# Mutating a minibinder against a phage DUF1515 protein

The target is a DUF1515 domain-containing protein, or one domain of it, from an uncultured Caudovirales phage. Its binding site is a long helical surface mixing hydrophobic and charged side chains, met by a two-helix minibinder of 93 residues. Every structure and binding outcome here is a computational prediction, not a measurement.

Target sequence: MSDSLHREMGAHEKAIETLEREVREMRAALVRIEATLAETKGGVRTLLGVASVAGAVGAGLVKWLAYLKSGA

Starting binder: SLKKRMEKLEKDLKENKVKIKELKKRAKGDIAYISKALAALENGPPEPGSAHTIAVLKRNKAKAEHWLKLLNYYEKELDRLIASFEKLKAAVQ

A model of the two together, with the target as the first chain:
Amino acid sequence: MSDSLHREMGAHEKAIETLEREVREMRAALVRIEATLAETKGGVRTLLGVASVAGAVGAGLVKWLAYLKSGA
Amino acid sequence: SLKKRMEKLEKDLKENKVKIKELKKRAKGDIAYISKALAALENGPPEPGSAHTIAVLKRNKAKAEHWLKLLNYYEKELDRLIASFEKLKAAVQ
């Protein structure tokens, strides 16, 4: 086997190892993206939930204040 | 702010989609190169060390094929995350 082929094989083996590392980095990136998306979804659900509760409480307070003014 | 967080997340998703396609192309190139080298060795005269070189090439080809399968799986996962993000974006509008 020629020295040129040995060098080519060594360089190629490094390319395969680099590809392995980058595939692991992609896995890690997807895990981070999924976590960030889940956190963002939770924040949106909290904001929409708080707005709904605040609206219900506000409507209840207006109704209760109107009751107090009229009768009593 | 929520809008800025969503813009960054959208950018990250887009950038990783480009990267995964690049990695798949590189894995396919590695497989093609190794297949060509194997054919050349198997069609050429036997020499001392040829059997070892062929075994190494076959092992590395199997690794690249495995990583290509993982990249295909990760691409499907990424597409699922993009779809989930688009639903979130629509809900915020």
């Amino acid at each position: 086997m020629s020295d040129s082929l040995h060098r080519e094989m060594g360089a190629h083996e490094k390319a395969i190892e680099t590809l392995e590392r980058e595939v692991r980095e992609m896995r890690a990136a997807l895990v981070r993206i999924e976590a960030t998306l889940a956190e963002t979804k939770g924040g949106v659900r909290t904001l929409l939930g708080v707005a709904s509760v605040a609206g219900a409480v506000g409507a209840g307070l207006v109704k209760w204040l109107a009751y107090l003014k009229s009768g009593a | 702010s929520l809008k800025k967080r969503m813009e960054k997340l959208e950018k990250d998703l887009k950038e990783n989609k480009v990267k995964i396609k690049e990695l798949k192309k590189r894995a396919k190139g590695d497989i093609a190169y190794i297949s060509k080298a194997l054919a050349a060795l198997e069609n050429g005269p036997p020499e001392p060390g040829s059997a070892h070189t062929i075994a190494v090439l076959k092992r590395n080809k199997a690794k690249a094929e495995h990583w290509l399968k993982l990249l295909n799986y990760y691409e499907k996962e990424l597409d699922r995350l993009i779809a989930s993000f688009e639903k979130l974006k629509a809900a915020v509008q």

Each candidate mutates the best binder so far, called the parent, and is compared with it.

## Arginine 5 to asparagine, isoleucine 34 to glutamine

Q: In the binder's first helix, Arg5 grazes target Glu39 and Thr40, while Ile34 has no steady target contact. What happens when they become asparagine and glutamine?

A: Predicted binding is reduced, and the parent stays. The candidate cannot be placed confidently, and the old contacts explain little. Neither mutation can be blamed individually.

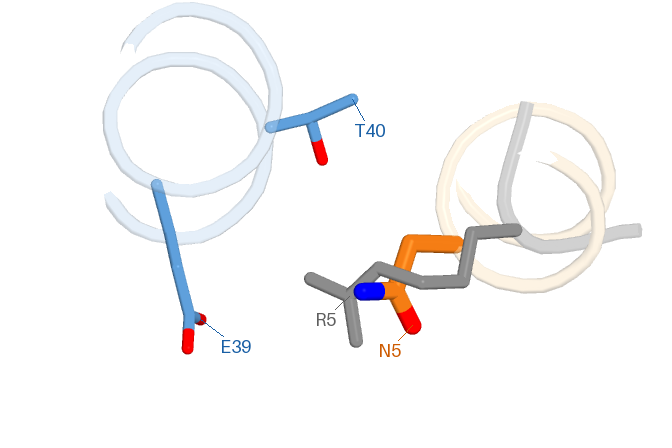
Arginine 5 to asparagine, overlaid on the parent's pose near Glu39 and Thr40, with the old side chain gray, the new orange and target residues blue. These views use one predicted model apiece and draw its polar contacts as dashes; only those that persist from model to model count as bonds in the text.

## Leucine 13 to methionine

Q: First-helix Leu13 packs against target Ile33. How does methionine compare?

A: It outperforms leucine in silico and is carried forward. Met13 keeps that contact, while binder Met6 gains target Thr40, Leu81 gains target Leu37, and Asp12 forms a salt bridge with target Arg32. The flexible side chain may let the helices settle together better.

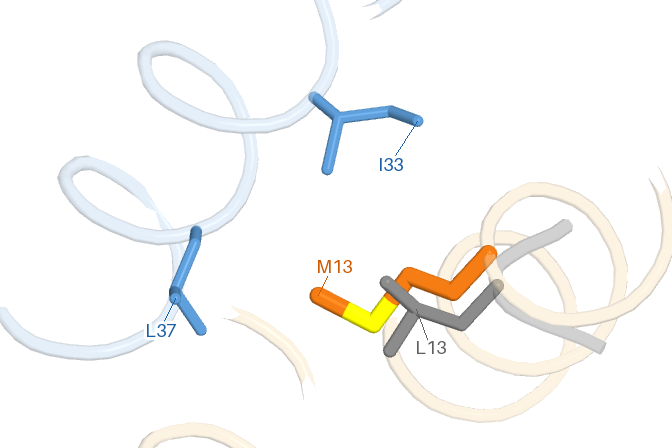
Leucine 13 to methionine, with target Ile33 and Leu37.

## Leucine 9 to methionine

Q: One turn earlier, binder Leu9 rests on target Thr36 and Leu37. What does methionine do here?

A: Predicted binding is reduced, so Leu9 stays. The methionine keeps both contacts and adds target Thr40, which binder Met6 loses. It may simply displace its neighbor.

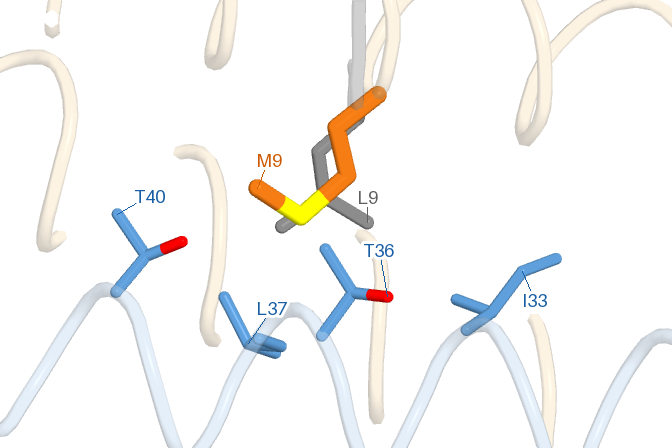
Leucine 9 to methionine, with target Ile33, Thr36, Leu37 and Thr40.

## Arginine 26 to lysine, alanine 27 to leucine

Q: In the first helix, Arg26 forms a salt bridge with target Glu22, and Ala27 brushes target Leu19. How do lysine and leucine fare?

A: The pair underperforms badly in silico and is dropped. No reliable pose emerges. Lysine preserves the charge, so crowding by leucine is plausible, but untested on its own.

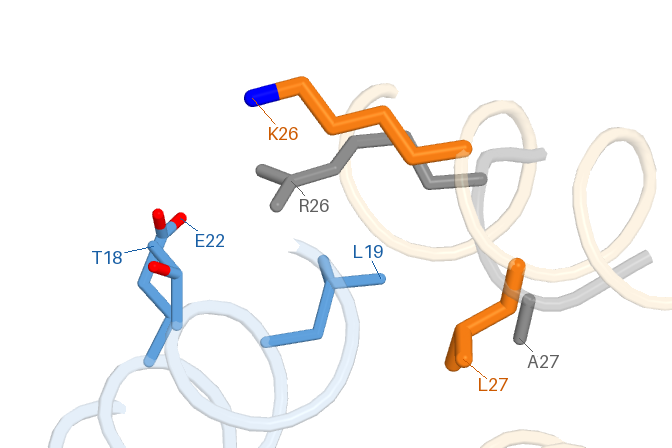
Arginine 26 to lysine and alanine 27 to leucine, with target Thr18, Leu19 and Glu22.

## Tyrosine 33 to glutamine, lysine 63 to arginine

Q: First-helix Tyr33 lies against target His12, and second-helix Lys63 against target Ile16. What follows from glutamine and arginine, respectively?

A: Predicted binding is improved, making this the parent. Gln33 only skims His12, while Arg63 keeps Ile16 and forms salt bridges with target Glu13 and Glu20. Binder Ala27 now packs against target Leu19. Arginine's broad charged tip suits neighboring glutamates, though either mutation could contribute.

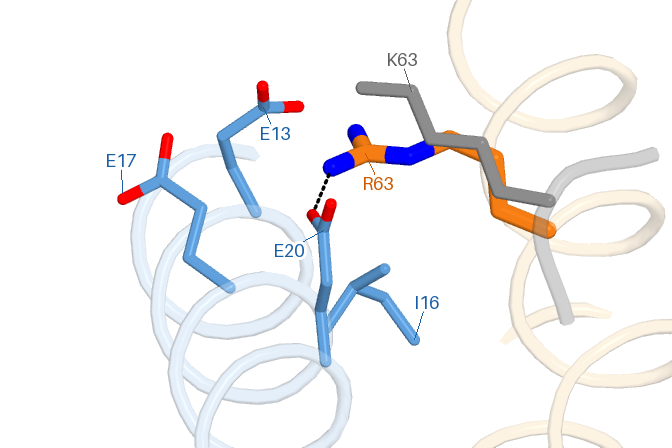
Lysine 63 to arginine, with target Glu13, Ile16, Glu17 and Glu20.

## Alanine 27 to valine

Q: Binder Ala27 sits against target Leu19. What is the effect of valine?

A: Predicted binding is sharply reduced, and alanine stays. Val27 still meets Leu19, and binder Trp67 gains target Ile16, but Asp30 loses Ile16, and the salt bridges from Asp12 to target Arg32 and Lys19 to target Glu22 disappear. Together with the earlier leucine, this suggests little spare room.

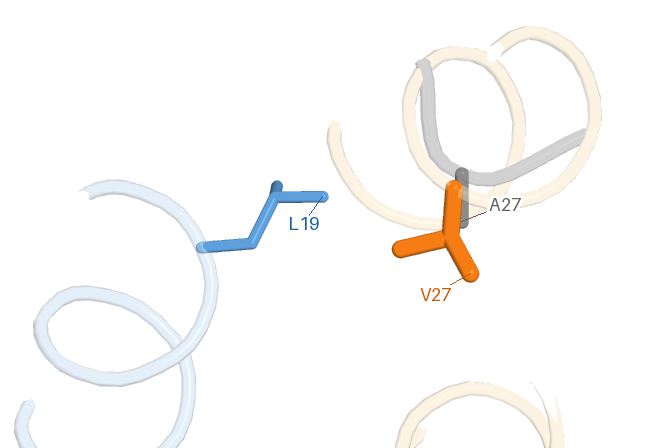
Alanine 27 to valine, with target Leu19.

## Leucines 78 and 88 to tyrosine

Q: In the second helix, Leu78 touches target Leu30, and Leu88 touches target Thr40, Lys41 and Val44. What if both become tyrosine?

A: The candidate greatly underperforms in silico and is discarded. The binder adopts another pose, with Tyr78 on target Met26 and Tyr88 against target His12 and Ile16, hydrogen bonding to the histidine. One or both rings may fit the original seam poorly.

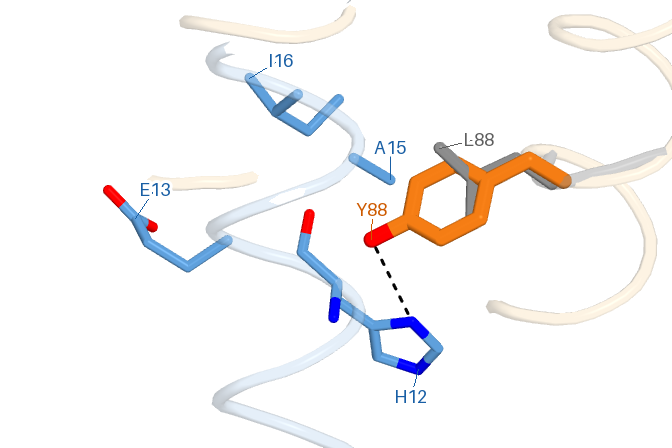
Leucine 88 to tyrosine, with the parent overlaid on the new pose near target His12, Glu13, Ala15 and Ile16.

## Leucine 9 to valine

Q: Binder Leu9 now contacts target Ile33, Thr36 and Leu37. How does valine perform?

A: Predicted binding is greatly reduced, so the parent remains. Val9 reaches only Thr36. With valine apparently too short and methionine differently shaped, leucine seems the best fit of those tried.

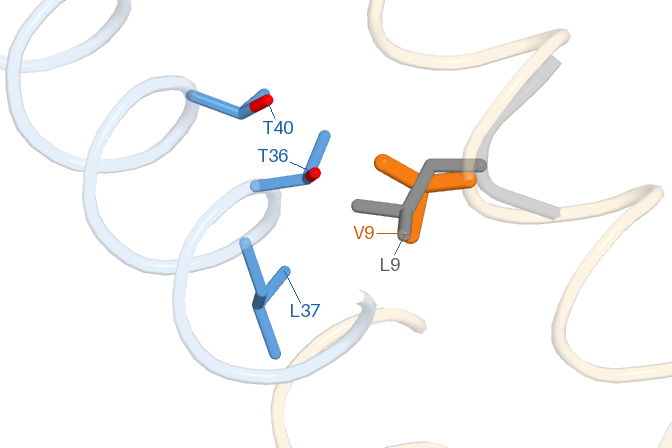
Leucine 9 to valine, with the parent overlaid on the new pose near target Thr36, Leu37 and Thr40.

## Leucine 71 to phenylalanine

Q: Second-helix Leu71 packs against target Val23. What does phenylalanine bring?

A: It underperforms heavily in silico and is not kept. The complex has no dependable pose, so crowding by the rigid ring is only a guess.

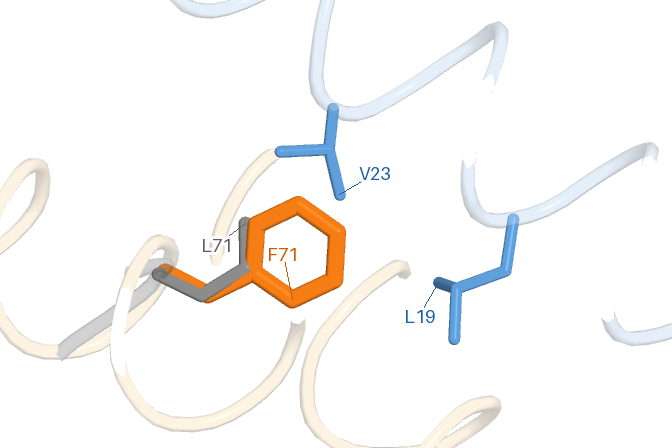
Leucine 71 to phenylalanine, overlaid on the parent's pose near target Leu19 and Val23.

## Methionine 13 to leucine, glutamine 33 to tyrosine

Q: Binder Met13 contacts target Ile33, and Gln33 skims target His12. What happens when the original leucine and tyrosine return?

A: Predicted binding is strongly reduced, and the parent stands. Leu13 holds Ile33, while Tyr33 packs against His12 and hydrogen bonds to target Glu8. However, binder Met6, Leu9 and Asp12 lose their links to target Thr40, Ile33 and Arg32, respectively. This partly reverses what Met13 brought, although the tyrosine may also matter.

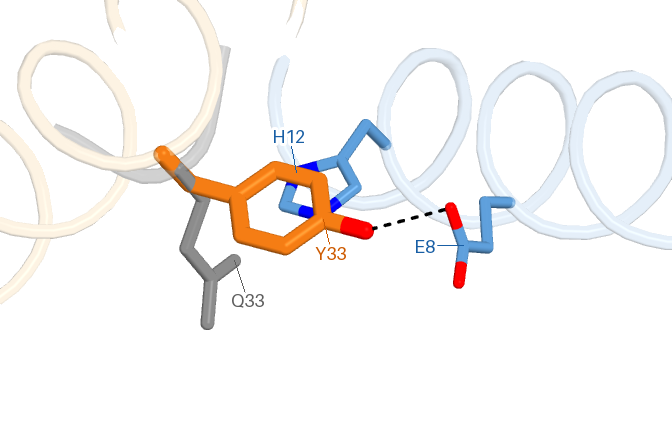
Glutamine 33 to tyrosine, with target Glu8 and His12.

## Tyrosine 74 to isoleucine

Q: Second-helix Tyr74 covers target Met26, Arg27 and Leu30. How does isoleucine compare?

A: It underperforms in silico, so tyrosine stays. Ile74 keeps those partners, and binder Glu77 and Leu78 gain target Leu30 and Ile33, but binder Leu9 loses Ile33 and Asp30 loses target Ile16. The smaller side chain may subtly reseat the helices.

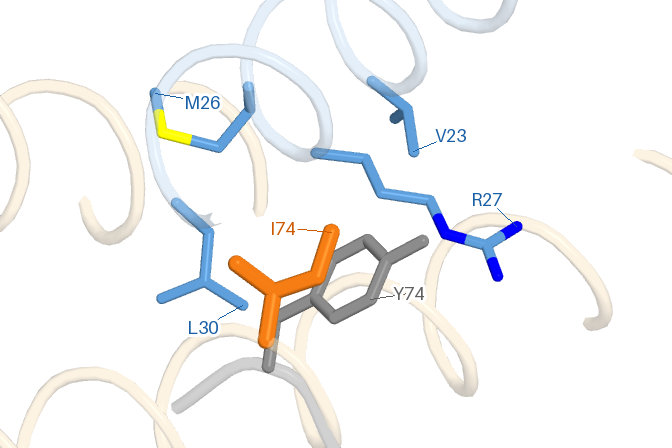
Tyrosine 74 to isoleucine, with target Val23, Met26, Arg27 and Leu30.

## Arginine 26 to glutamate

Q: Binder Arg26 pairs with target Glu22. What does reversing its charge do?

A: Predicted binding is essentially unchanged, and Arg26 is retained. The pose differs, however, leaving Glu26 without a steady partner. Like charges would repel, so this tie does not show that the original arrangement tolerates glutamate.

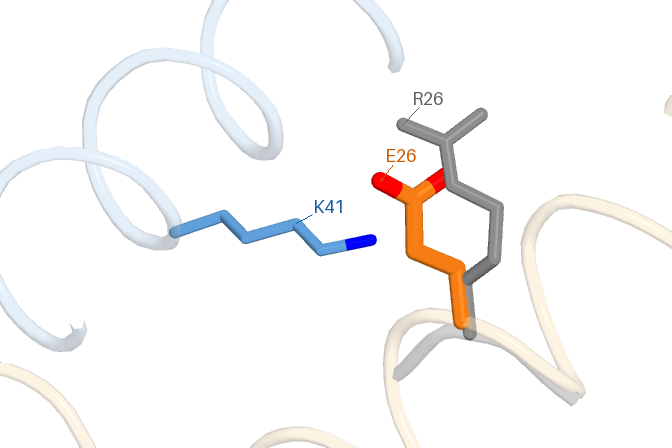
Arginine 26 to glutamate, with the parent overlaid on the new pose near target Lys41.

## Leucine 88 to tryptophan

Q: Binder Leu88 rests on target Thr40, Lys41 and Val44. How does tryptophan fare?

A: Predicted binding is about unchanged, and leucine stays. Trp88 keeps Thr40 and Lys41 but not Val44, while binder Met6, Leu81 and Val92 lose target Thr40, Leu37 and Val44, respectively. Its broad surface may offset those losses, so bulk here is not necessarily costly.

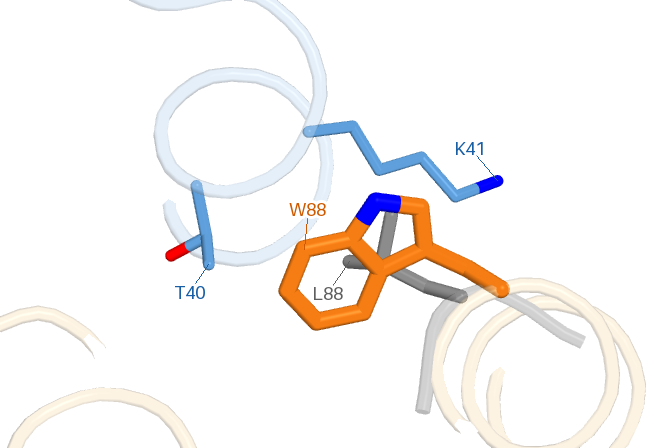
Leucine 88 to tryptophan, with the parent overlaid on the new pose near target Thr40 and Lys41.

## Asparagine 16 to phenylalanine, leucine 81 to glutamine

Q: First-helix Asn16 touches target Met26 and Ile33, and second-helix Leu81 touches target Glu34 and Leu37. What follows from phenylalanine and glutamine, respectively?

A: The pair underperforms severely in silico and is set aside. Both positions keep their partners, and Phe16 adds target Ala29 and Leu30. Yet binder Leu9 and Asp12 lose Ile33, and binder Glu77 approaches the like-charged Glu34. Crowding by the ring, a polar group against Leu37, or both could be responsible.

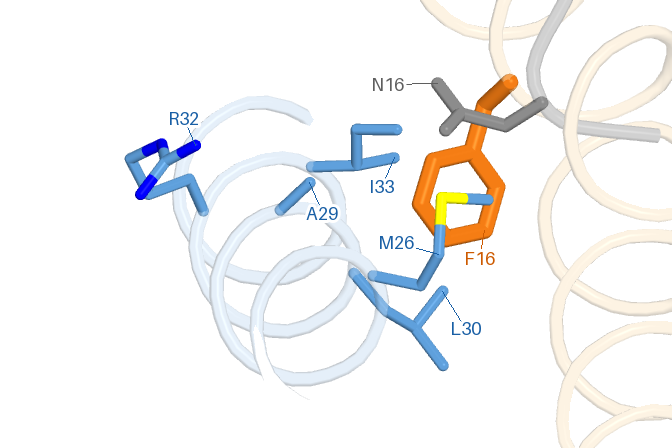
Asparagine 16 to phenylalanine, with target Met26, Ala29, Leu30, Arg32 and Ile33.

## Serine 84 to glycine

Q: Second-helix Ser84 hydrogen bonds to target Lys41. What is glycine's effect?

A: Predicted binding is reduced, so serine remains. Gly84 makes no lasting target contact. Losing the hydroxyl probably matters, and glycine may also loosen the helix.

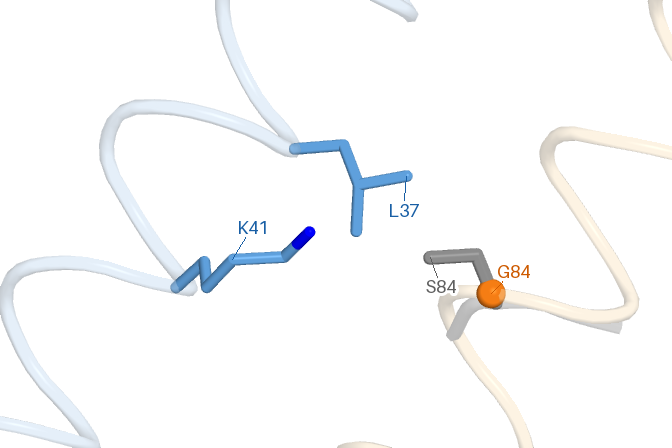
Serine 84 to glycine, with target Leu37 and Lys41.

## Valine 92 to serine

Q: Near the binder's C-terminus, Val92 packs against target Val44. How does serine perform?

A: Predicted binding is greatly reduced, and valine stays. The pose shifts, leaving Ser92 just grazing target His12. Binder Leu2, Met6 and Asp30 lose target Val44, Thr40 and Ile16, respectively. A hydrophobic side chain here may help keep the helices in register.

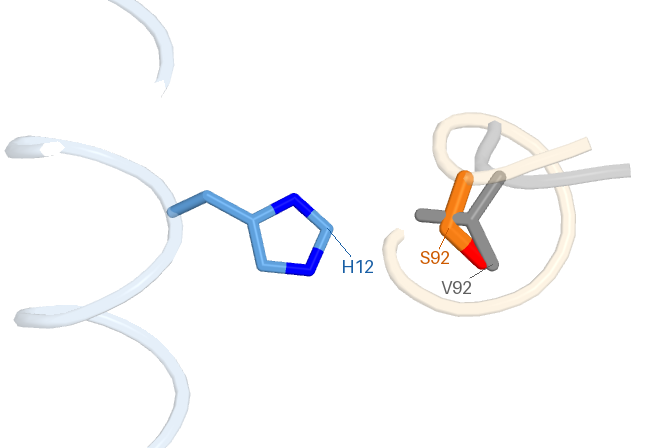
Valine 92 to serine, with the parent overlaid on the new pose near target His12.

## Aspartate 30 to leucine

Q: First-helix Asp30 lies against target Ile16. What happens with leucine?

A: The candidate outperforms its parent in silico and replaces it. Binder Leu30 spans target His12, Ala15 and Ile16, while Leu57 gains target Met9 and Asn60 gains Ile16, although Arg63 loses its bridge to target Glu20. Leucine probably suits this largely nonpolar patch better than a charge that prefers water.

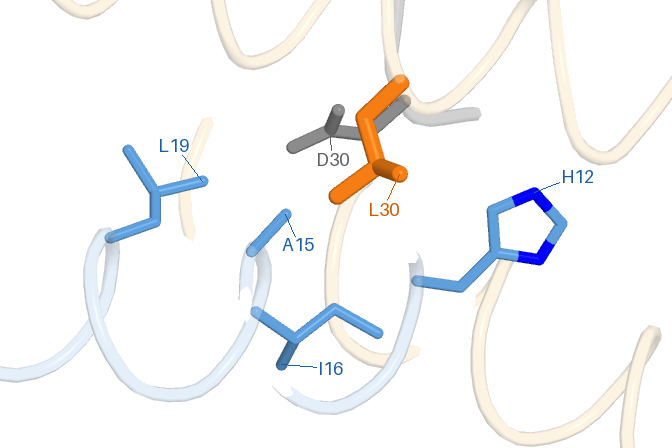
Aspartate 30 to leucine, with target His12, Ala15, Ile16 and Leu19.

## Leucine 41 to methionine

Q: First-helix Leu41 packs against target Leu5. How does methionine compare?

A: Predicted binding is effectively unchanged, and the parent is kept. Met41 makes the same contact, suggesting that this end of the interface accepts either hydrophobic shape.

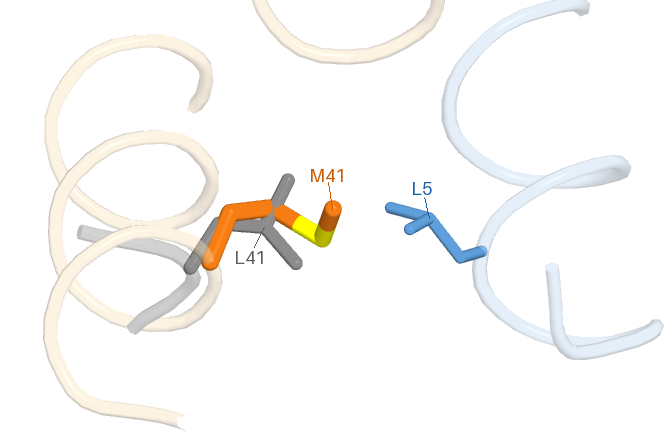
Leucine 41 to methionine, with target Leu5.

## The resulting binder

The best design carries leucine 13 to methionine, aspartate 30 to leucine, tyrosine 33 to glutamine and lysine 63 to arginine. It far outperforms the starting binder in silico, with a confidently predicted interface.

Final binder: SLKKRMEKLEKDMKENKVKIKELKKRAKGLIAQISKALAALENGPPEPGSAHTIAVLKRNKARAEHWLKLLNYYEKELDRLIASFEKLKAAVQ

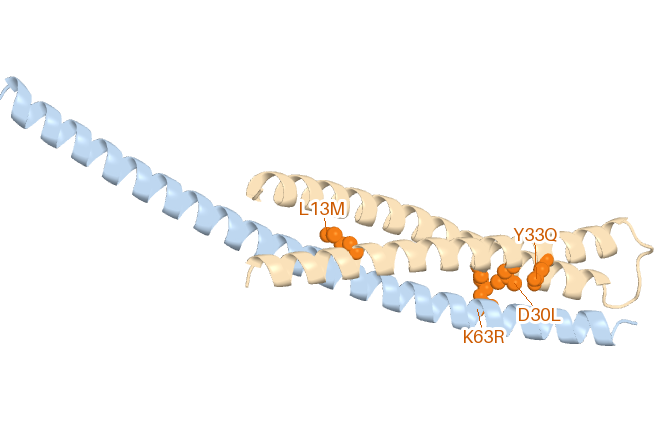
The final complex, with the target pale blue, the binder pale orange and side chains differing from the start as orange spheres.

## What this target wants from a binder

The predictions favor a long hydrophobic seam with closely fitted side chains. At one end, target Ile33, Leu37 and Val44 are met by binder Leu9, Met13, Leu81, Leu88 and Val92. In the middle, target Leu19, Val23 and Leu30 face binder Trp67, Leu71 and Tyr74, with small alanine preferred at binder position 27. Toward the other end, leucine at binder position 30 suits target His12, Ala15 and Ile16.

Polar partners line this seam in the model: binder Arg63 with target Glu13, Lys19 and Arg26 with target Glu22, Asp12 with target Arg32, and Ser84 with target Lys41. Arg63 arrived together with Gln33, so its separate worth is uncertain.

The predictions argue against enlarging binder Ala27 or Leu71, swapping Leu9 for valine or methionine, shrinking Tyr74, removing the Ser84 hydroxyl, or making Val92 polar. Methionine at binder position 41 and tryptophan at 88 appear tolerated without gain. Extra contacts at a mutated position seem worthwhile only when the rest of the seam stays seated.